# Reshaping a nanobody against a Woeseia oceani protein

Our target is a membrane-binding protein from Woeseia oceani, possibly just one domain of it: MACLLLLLTPERYSVFAISPAAEVVDISQLTINNRTGKREYGNRPFSGEARSYFANGGLARAEQYADGRRHGYLRMWHENGQPAFESSYREGRREGPTTSWWSNGNIRTRTEYLDDKPNGVAWSWYRGGQKFKRYNYDAGEPVGLQQGWRTNGKLFSNFEYRNGRTYGLRNANLCIELDDEAFVLN

Our starting binder is this nanobody: QVQLVESGGGLVQAGGSLRLSCAASGSTVSRLGVGWYRQAPGKQRELVAVIASDGATDYADSVEGRSTISSDNAKNTVYLQLSSLKPEDTAVYYCNAYYEIIDDEADVFEYWGQGTQVTVSS

Predicted complex (target, then binder):
């Protein structure tokens, strides 16, 4: 992309101050500086997007960098072209939602992250789209209510972490329905 | 790379039983969610049973009470025992495995076996 606008027209792009287009490289072209831990291209910390591809030529992975550290999205695709994975980074640390998808396009997991650790709610779903588990985390540690459902929507697991101990029913047997009541004994 | 190989299918009379096996390699079944699916001609692939990495199980209504999914960690194998088989159980049965915890972005992929045919005659 050119750096500077050269003329004004009805269809213009406007000023050819070429914003630096994000540099796109193959992931294999990056190296790690062992002293700094930063990713480099051409012996300089990399800023831009690094990609890899399936044998069929489809995009498999894309990662964004600023100053040699992950910054922006990390995305992956299934070989059929459907999204597989997305996370966000700030200065090398994962933050915000991390999402994965089944190859049929249905959501698979969604976990909130802060400072590289699960923090908040984490969901998972069966391939058919039904909810599977809902977990809660605080700075990477399971906390509070943890739930699991059968494909028909009935609970099979409903327990709570409190003070390092678990309270409730885990892994209920087939043919026994759990009540939706929150109170159970470990 | 996880690989899955199904076995144990075949022809059986209605009311009979079969045990399907899903042998895994490239990872241990104790780290995986494992499911059995089936697909009859002209139908969509449907879930039959699932076993979570912590041992929790779930079954489709159509096989509840006449199927059992289990794992043998020493053999790295997941089994589906089907009993009281009916002609509507005729299908190709597929084993599916996936990581339940996505610590590494490479953990997002799904693994499928090639399938094993189950045919239930009346």
């Amino acid at each position: 992309m050119a750096c500077l606008l050269l003329l004004l027209t009805p269809e213009r792009y406007s000023v050819f101050a070429i914003s630096p287009a994000a540099e796109v490289v193959d992931i294999s072209q990056l190296t790690i500086n062992n002293r700094t831990g930063k990713r480099e291209y051409g012996n300089r910390p990399f800023s831009g997007e690094a990609r890899s591809y399936f044998a069929n030529g489809g995009l498999a992975r894309a990662e964004q960098y600023a100053d040699g550290r992950r910054h922006g999205y990390l995305r992956m695709w299934h070989e059929n072209g459907q999204p597989a994975f997305e996370s966000s980074y700030r200065e090398g640390r994962r933050e915000g939602p991390t999402t994965s998808w089944w190859s049929n396009g249905n959501i698979r997991t969604r976990t909130e992250y802060l400072d590289d650790k699960p923090n908040g709610v984490a969901w998972s779903w069966y391939r058919g789209g039904q909810k599977f588990k809902r977990y809660n985390y605080d700075a990477g540690e399971p906390v509070g209510l943890q739930q699991g459902w059968r494909t028909n929507g009935k609970l099979f697991s409903n327990f709570e972490y409190r003070n390092g101990r678990t309270y409730g029913l885990r892994n209920a047997n087939l043919c026994i329905e759990l009540d939706d009541e929150a109170f159970v004994l470990n | 790379q996880v690989q899955l190989v199904e076995s144990g299918g075949g022809l059986v009379q209605a009311g009979g039983s079969l045990r399907l096996s899903c042998a895994a390699s490239g990872s241990t079944v104790s780290r995986l969610g494992v499911g059995w699916y089936r697909q009859a001609p002209g139908k969509q692939r449907e879930l039959v049973a699932v076993i979570a990495s912590d041992g929790a199980t779930d079954y489709a209504d159509s096989v509840e009470g006449r199927s059992t999914i289990s794992s043998d960690n020493a053999k790295n194998t997941v089994y589906l025992q089907l009993s009281s088989l009916k002609p509507e159980d005729t299908a190709v049965y597929y084993c599916n495995a996936y990581y339940e915890i996505i610590d590494d972005e490479a953990d997002v992929f799904e693994y499928w076996g090639q399938g094993t045919q189950v045919t239930v005659s009346s």

The site is a stretch of strands and adjoining loops, rich in aromatic and basic side chains, which the nanobody meets through CDR2 and CDR3. Residues are numbered sequentially along each chain, without an antibody scheme. Every structure and outcome we look at is a model's prediction, and none comes from an experiment.

## 1. D58L+Y59S

We begin in CDR2, where Asp58 hydrogen-bonds to the backbone of target Thr151 and Tyr59 rests on target Leu174. Introduced into the starting design, D58L+Y59S produces a predicted loss in binding. Leucine lies against target Arg150 and Thr151 without that bond, and serine finds no steady partner. Either change could be responsible.

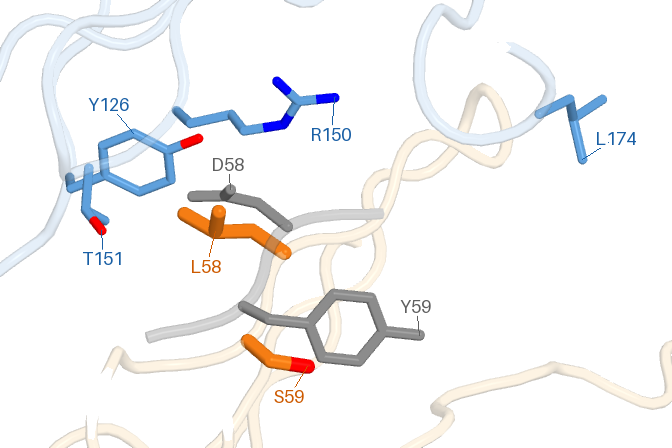
D58L+Y59S near target Arg150, Thr151 and Leu174, with old side chains gray, new ones orange and target residues blue. The close-ups each come from a single predicted structure, whose polar contacts are dashed; the text counts only contacts that most of the models share.

## 2. Y98I+E110Y

In CDR3, Tyr98 and Glu110 both lean on target Trp102, and Glu110 also hydrogen-bonds to target Ser103 and pairs with Arg127. With Y98I+E110Y, the modelled association seems to deteriorate sharply. The binder can no longer be placed reliably, so we have no new contacts to read.

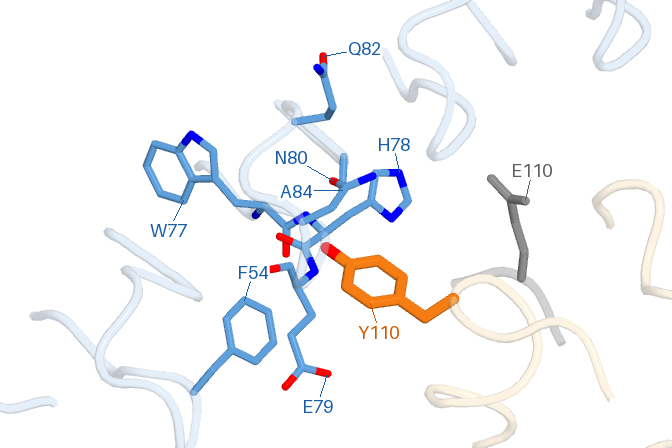
E110Y laid onto the earlier pose, near target Trp77, His78 and Glu79.

## 3. D58S+E110F

Here we replace Asp58, the partner of target Thr151, along with Glu110, the partner of target Ser103 and Arg127. For this binder, D58S+E110F is predicted to hinder binding severely. Again the pose is uncertain. Both this variant and the previous one trade Glu110 for an uncharged ring, which suggests that its carboxylate matters, though neither isolates it.

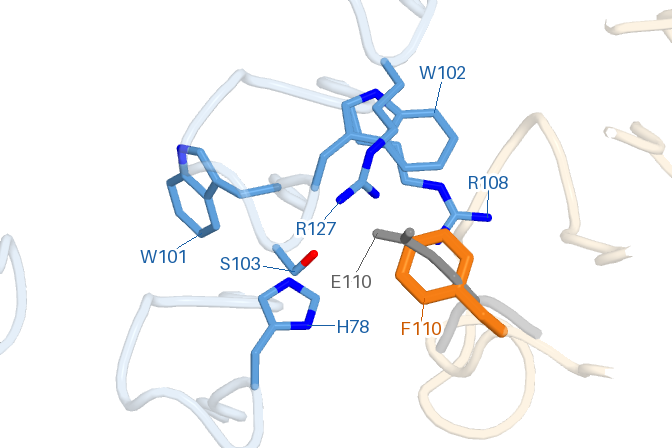
E110F near target Trp102, Ser103 and Arg127.

## 4. Y98R

Now only Tyr98 changes, where it lies on target Trp102. From what the model says, Y98R likely has no effect on binding. Arginine keeps that contact and reaches target Arg108, while binder Glu100 pairs with target Lys133. A flat guanidinium can stack on tryptophan, which may let it stand in for the ring.

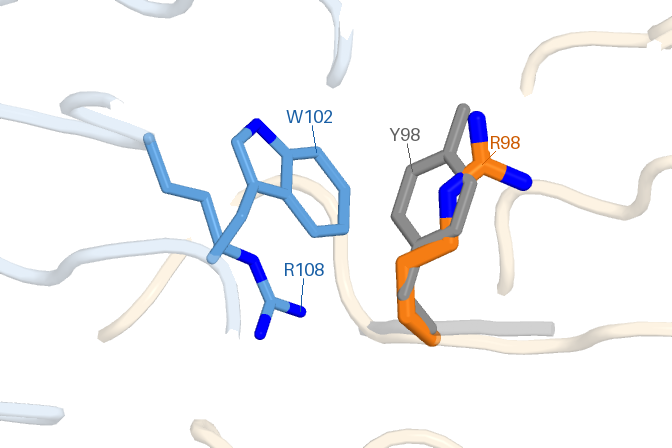
Y98R beside target Trp102 and Arg108.

## 5. A52E+D107G

Ala52 in CDR2 only grazes target Phe132, as Asp107 in CDR3 does target Arg108. Introduced into the running best, A52E+D107G produces no net change in predicted binding. Glutamate reaches Phe132 and glycine stays marginal. Perhaps the extra contact is offset by setting a charge against a ring.

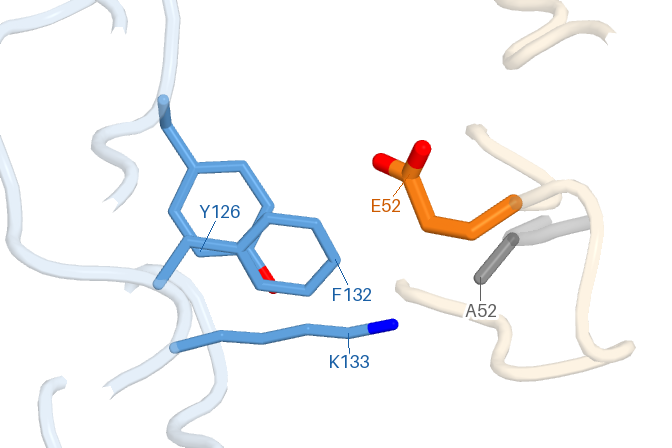
A52E near target Tyr126, Phe132 and Lys133.

## 6. D54Y

Asp54, in CDR2, forms a salt bridge with target Lys133. With D54Y, the computed association seems to hold. Tyrosine hydrogen-bonds to target Tyr126 and settles against Phe132, Phe156 and Asn171, plausibly making up for the lost charge pair.

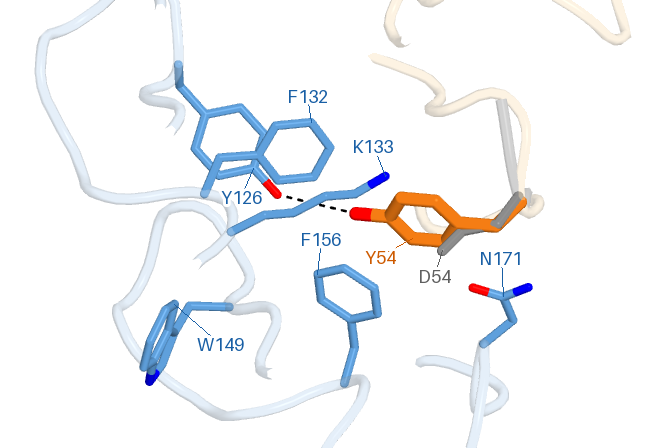
D54Y near target Tyr126, Phe132, Lys133 and Phe156, with the old binder laid onto the new pose.

## 7. D58V

We return to Asp58 and its bond to target Thr151. For this binder, D58V is binding-neutral in the prediction. Valine rests on target Tyr126 and Arg150, and binder Glu100 again pairs with target Lys133. The Thr151 bond thus looks replaceable.

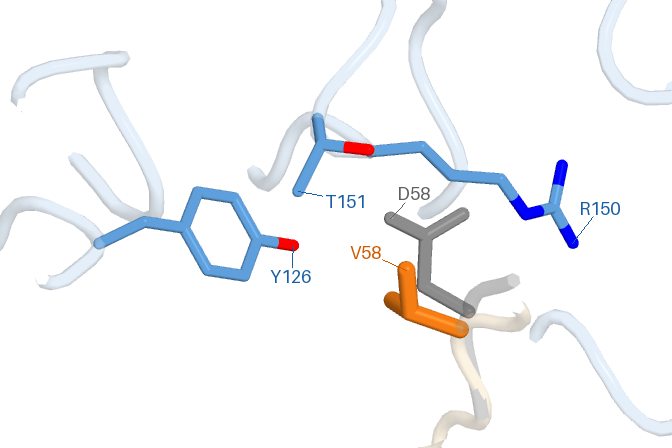
D58V beside target Tyr126, Arg150 and Thr151.

## 8. D103W

Asp103, in CDR3, only brushes target Arg94. From what the model says, D103W likely enhances binding, and it becomes the running best. Tryptophan covers target Pro118 and Tyr137, and its backbone hydrogen-bonds to Arg94 and Tyr113. Elsewhere, the backbone of binder Thr57 bonds to target Arg150, and binder Glu100 pairs with target Lys133. The large ring probably buries a nonpolar patch that aspartate leaves unused.

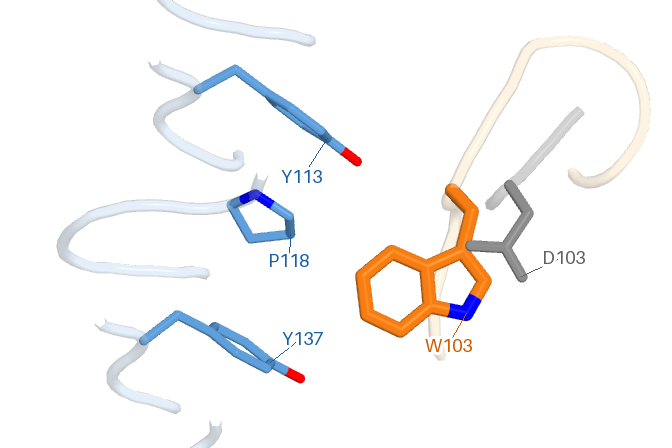
D103W among target Tyr113, Pro118 and Tyr137.

## 9. D54Y+I102D

In this background Asp54 barely meets target Lys133, Phe156 and Arg170, while Ile102 in CDR3 sits on target Phe85 and Thr109. Introduced into the running best, D54Y+I102D produces a loss in modelled binding. Tyrosine only skims Lys133, aspartate has no stable contact, and binder Glu105 packs less against target Arg61 and Leu74. Since D54Y was tolerated earlier, we suspect the charge on a nonpolar seat at 102.

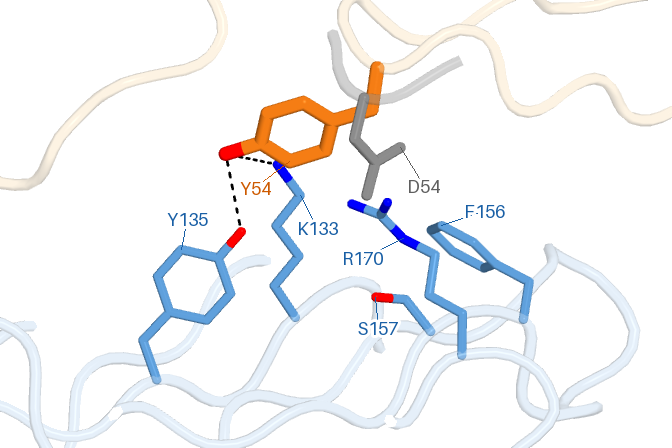
D54Y near target Lys133, Phe156 and Arg170.

## 10. D58E+Y99D

Asp58 now touches target Arg150 as well as bonding to Thr151, and Tyr99 in CDR3 binds target Arg108 through its backbone. With D58E+Y99D, the predicted association seems to hold. Glutamate makes only glancing contacts, but Asp99 keeps the backbone bond, which presumably needs no particular side chain.

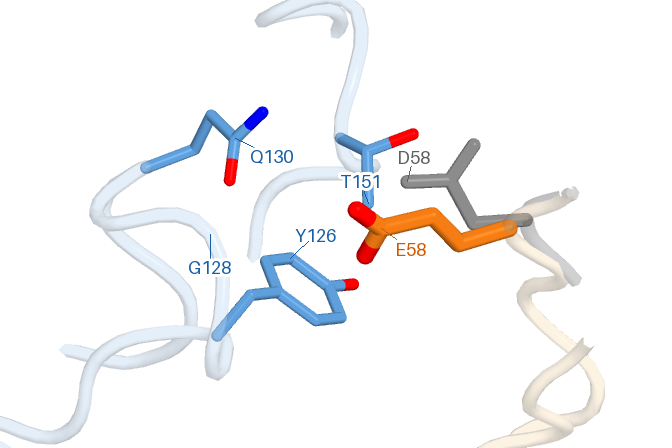
D58E near target Gly128, Gln130 and Thr151, with the old binder laid onto the new pose.

## 11. D54S+E105V

Asp54 is still peripheral. Glu105, in CDR3, lies across target Arg61, Leu74, Met76 and Phe85 and forms salt bridges with Arg61 and Arg70, despite nearby Glu63. For this binder, D54S+E105V is expected to hinder binding. Serine hardly touches the target, and valine keeps the packing but loses the bridges, our likeliest explanation.

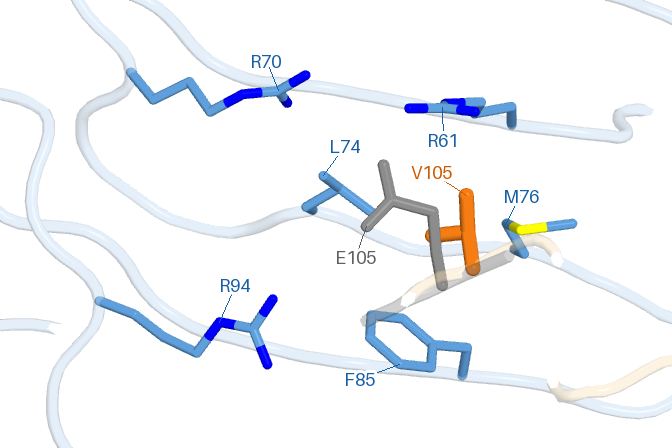
E105V among target Arg61, Arg70, Leu74, Met76 and Phe85.

## 12. E100L

Glu100, in CDR3, rests on target Phe132 and pairs with Lys133. From what the model says, E100L likely diminishes binding greatly. No dependable pose remains. Leucine may be a poor neighbour for the lysine, but the starting design also lacks this bridge, so its loss hardly explains the whole drop.

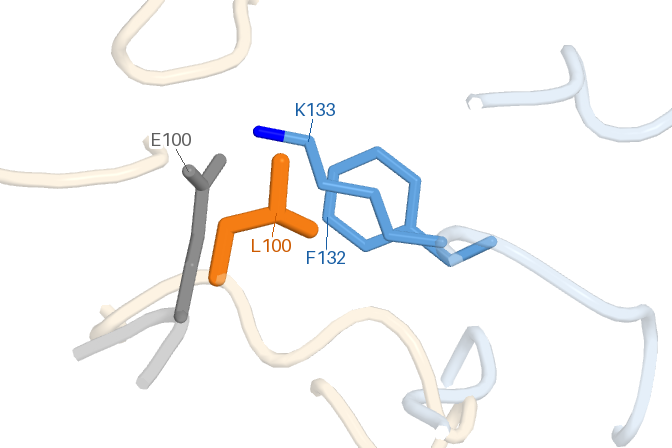
E100L laid onto the earlier pose, beside target Phe132 and Lys133.

## 13. D54N+E110S

We change the lightly engaged Asp54 together with Glu110, which touches target Trp102 and pairs with Arg127. Introduced into the running best, D54N+E110S produces a predicted loss in binding. Neither new side chain holds a steady contact. Losing the acid at 110 is again a plausible cause, and again it is not isolated.

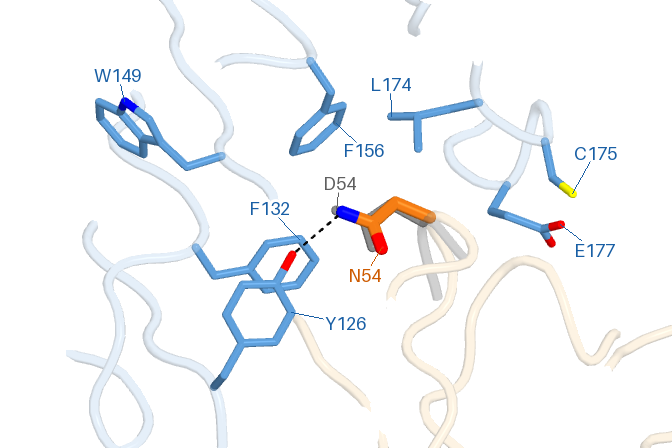
D54N near target Tyr126, Phe132 and Phe156, with the old binder laid onto the new pose.

## 14. Y99F+D104N

Tyr99 offers its backbone to target Arg108, and Asp104 in CDR3 grazes target Phe85 and Arg94. With Y99F+D104N, the modelled association seems to hold. Both new residues behave like the old ones. The bridge from binder Glu100 to target Lys133 disappears, another hint that it is not the whole story at 100.

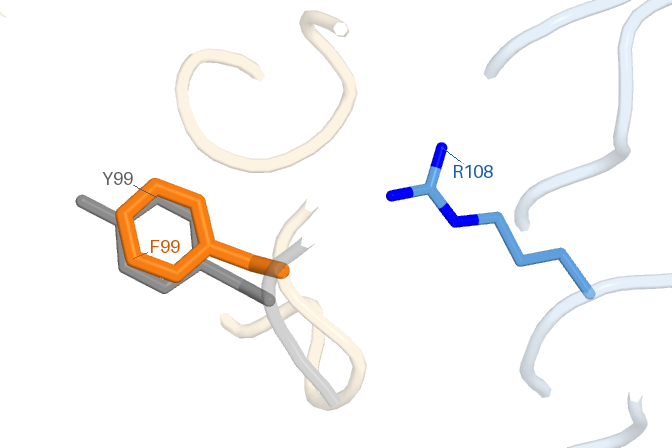
Y99F beside target Arg108.

## 15. D104L

Next we change Asp104 alone, at the edge of target Phe85 and Arg94. For this binder, D104L is computed to be binding-neutral. Leucine merely brushes Phe85, so it apparently finds little surface to bury.

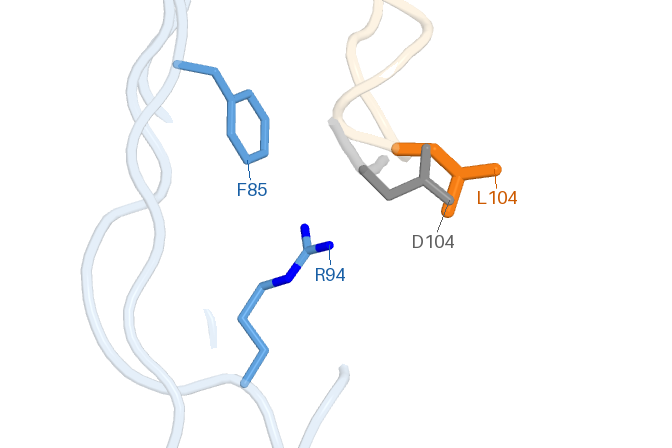
D104L near target Phe85 and Arg94.

## 16. I101F+I102V

In CDR3, Ile101 touches target Tyr135, and Ile102 sits on target Phe85 and Thr109. From what the model says, I101F+I102V likely enhances binding greatly, and we carry both substitutions forward. Phenylalanine spreads over target Ala122, Trp123, Ser124, Lys133 and Tyr135. Valine keeps the old contacts and adds target Ser100 and Arg108. Binder Trp103 gains target Thr111 and Ala122, and the backbone of binder Asp107 bonds to target Arg108. A broad ring beside a smaller branch seems to seat the loop more closely, though we cannot divide the credit.

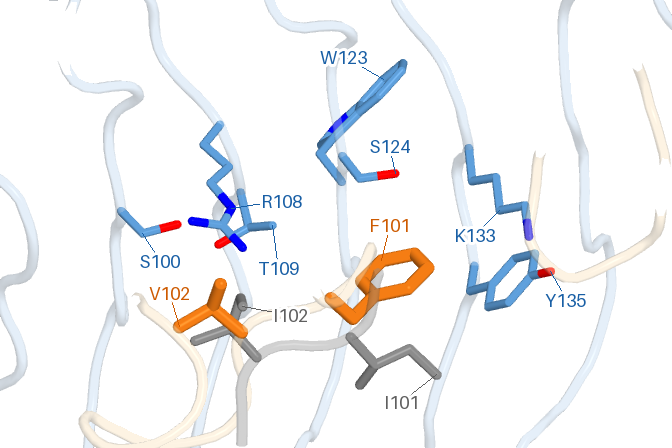
I101F+I102V against target Ser100, Arg108, Thr109, Trp123, Ser124, Lys133 and Tyr135.

## 17. E100N+D107S

Glu100 lies on target Phe132 and pairs with Lys133, while Asp107 has its new backbone bond to target Arg108. Introduced into the running best, E100N+D107S produces a loss in computed binding. Asparagine keeps Phe132 and bonds through its backbone to target Asp180, but has no salt bridge. Serine scarcely meets Arg108. Removing acids near basic residues may be the cost, at either position.

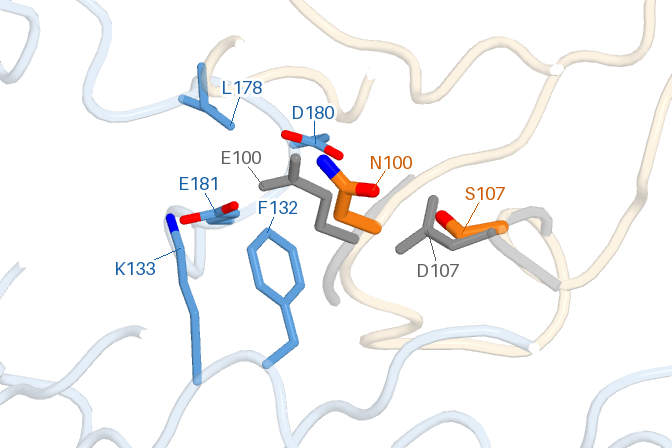
E100N+D107S, with target Phe132, Lys133 and Asp180.

## 18. A52V+D104E

Ala52 now rests on target Phe132, and Asp104 still only grazes target Phe85 and Arg94. With A52V+D104E, the predicted association seems to improve, and both substitutions stay. Valine nestles among target Tyr126, Phe132 and Phe156, and glutamate forms a salt bridge with Arg94. Added nonpolar bulk and a longer acid each make chemical sense, but neither is tested alone.

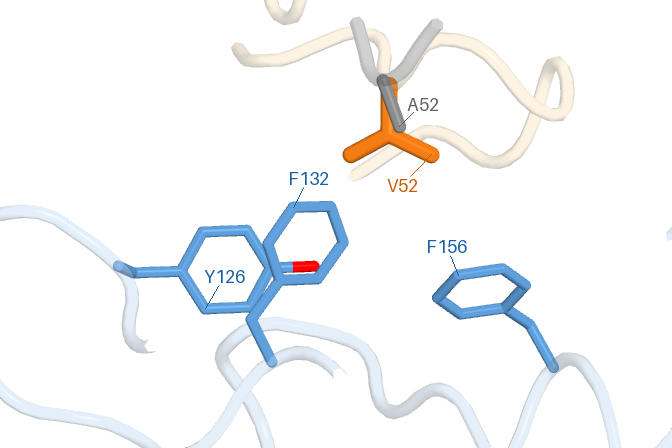
A52V among target Tyr126, Phe132 and Phe156.

## What this target wants

Our best design carries A52V+I101F+I102V+D103W+D104E and is predicted to bind far better than the start: QVQLVESGGGLVQAGGSLRLSCAASGSTVSRLGVGWYRQAPGKQRELVAVIVSDGATDYADSVEGRSTISSDNAKNTVYLQLSSLKPEDTAVYYCNAYYEFVWEEADVFEYWGQGTQVTVSS

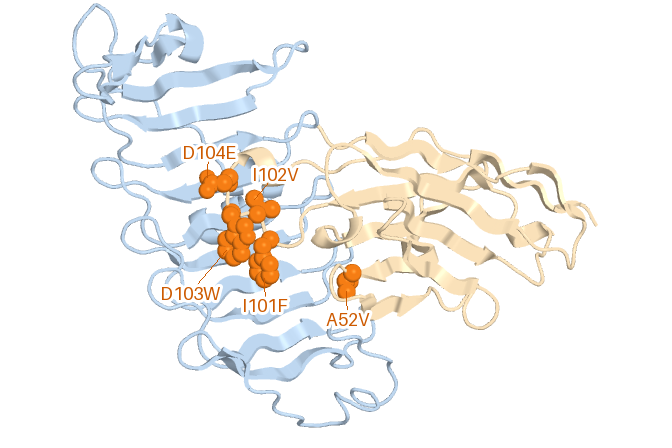
The whole final complex, with the target pale blue, the binder pale orange and side chains that differ from the start as orange spheres.

The predictions favor a nonpolar core in CDR3: an aromatic ring at 101 over the target strands around Trp123 and Tyr135, a small branched residue at 102 on target Phe85 and Thr109, and tryptophan at 103 on target Pro118 and Tyr137. In CDR2, valine at 52 suits the target's aromatic cluster around Phe132.

Around that core they favor glutamates at binder positions 100, 104, 105 and 110, facing target Lys133, Arg94, Arg61 with Arg70, and Arg127 respectively. Only position 100 is changed alone among those whose replacement accompanies a loss, and 104 tolerates neutral side chains. Binder positions 54, 58, 98 and 99 also accept some variety.

What the predictions discourage is leucine at 100 and, on the weaker evidence of paired substitutions, an acid at 102 or the removal of the acid at 105 or 110.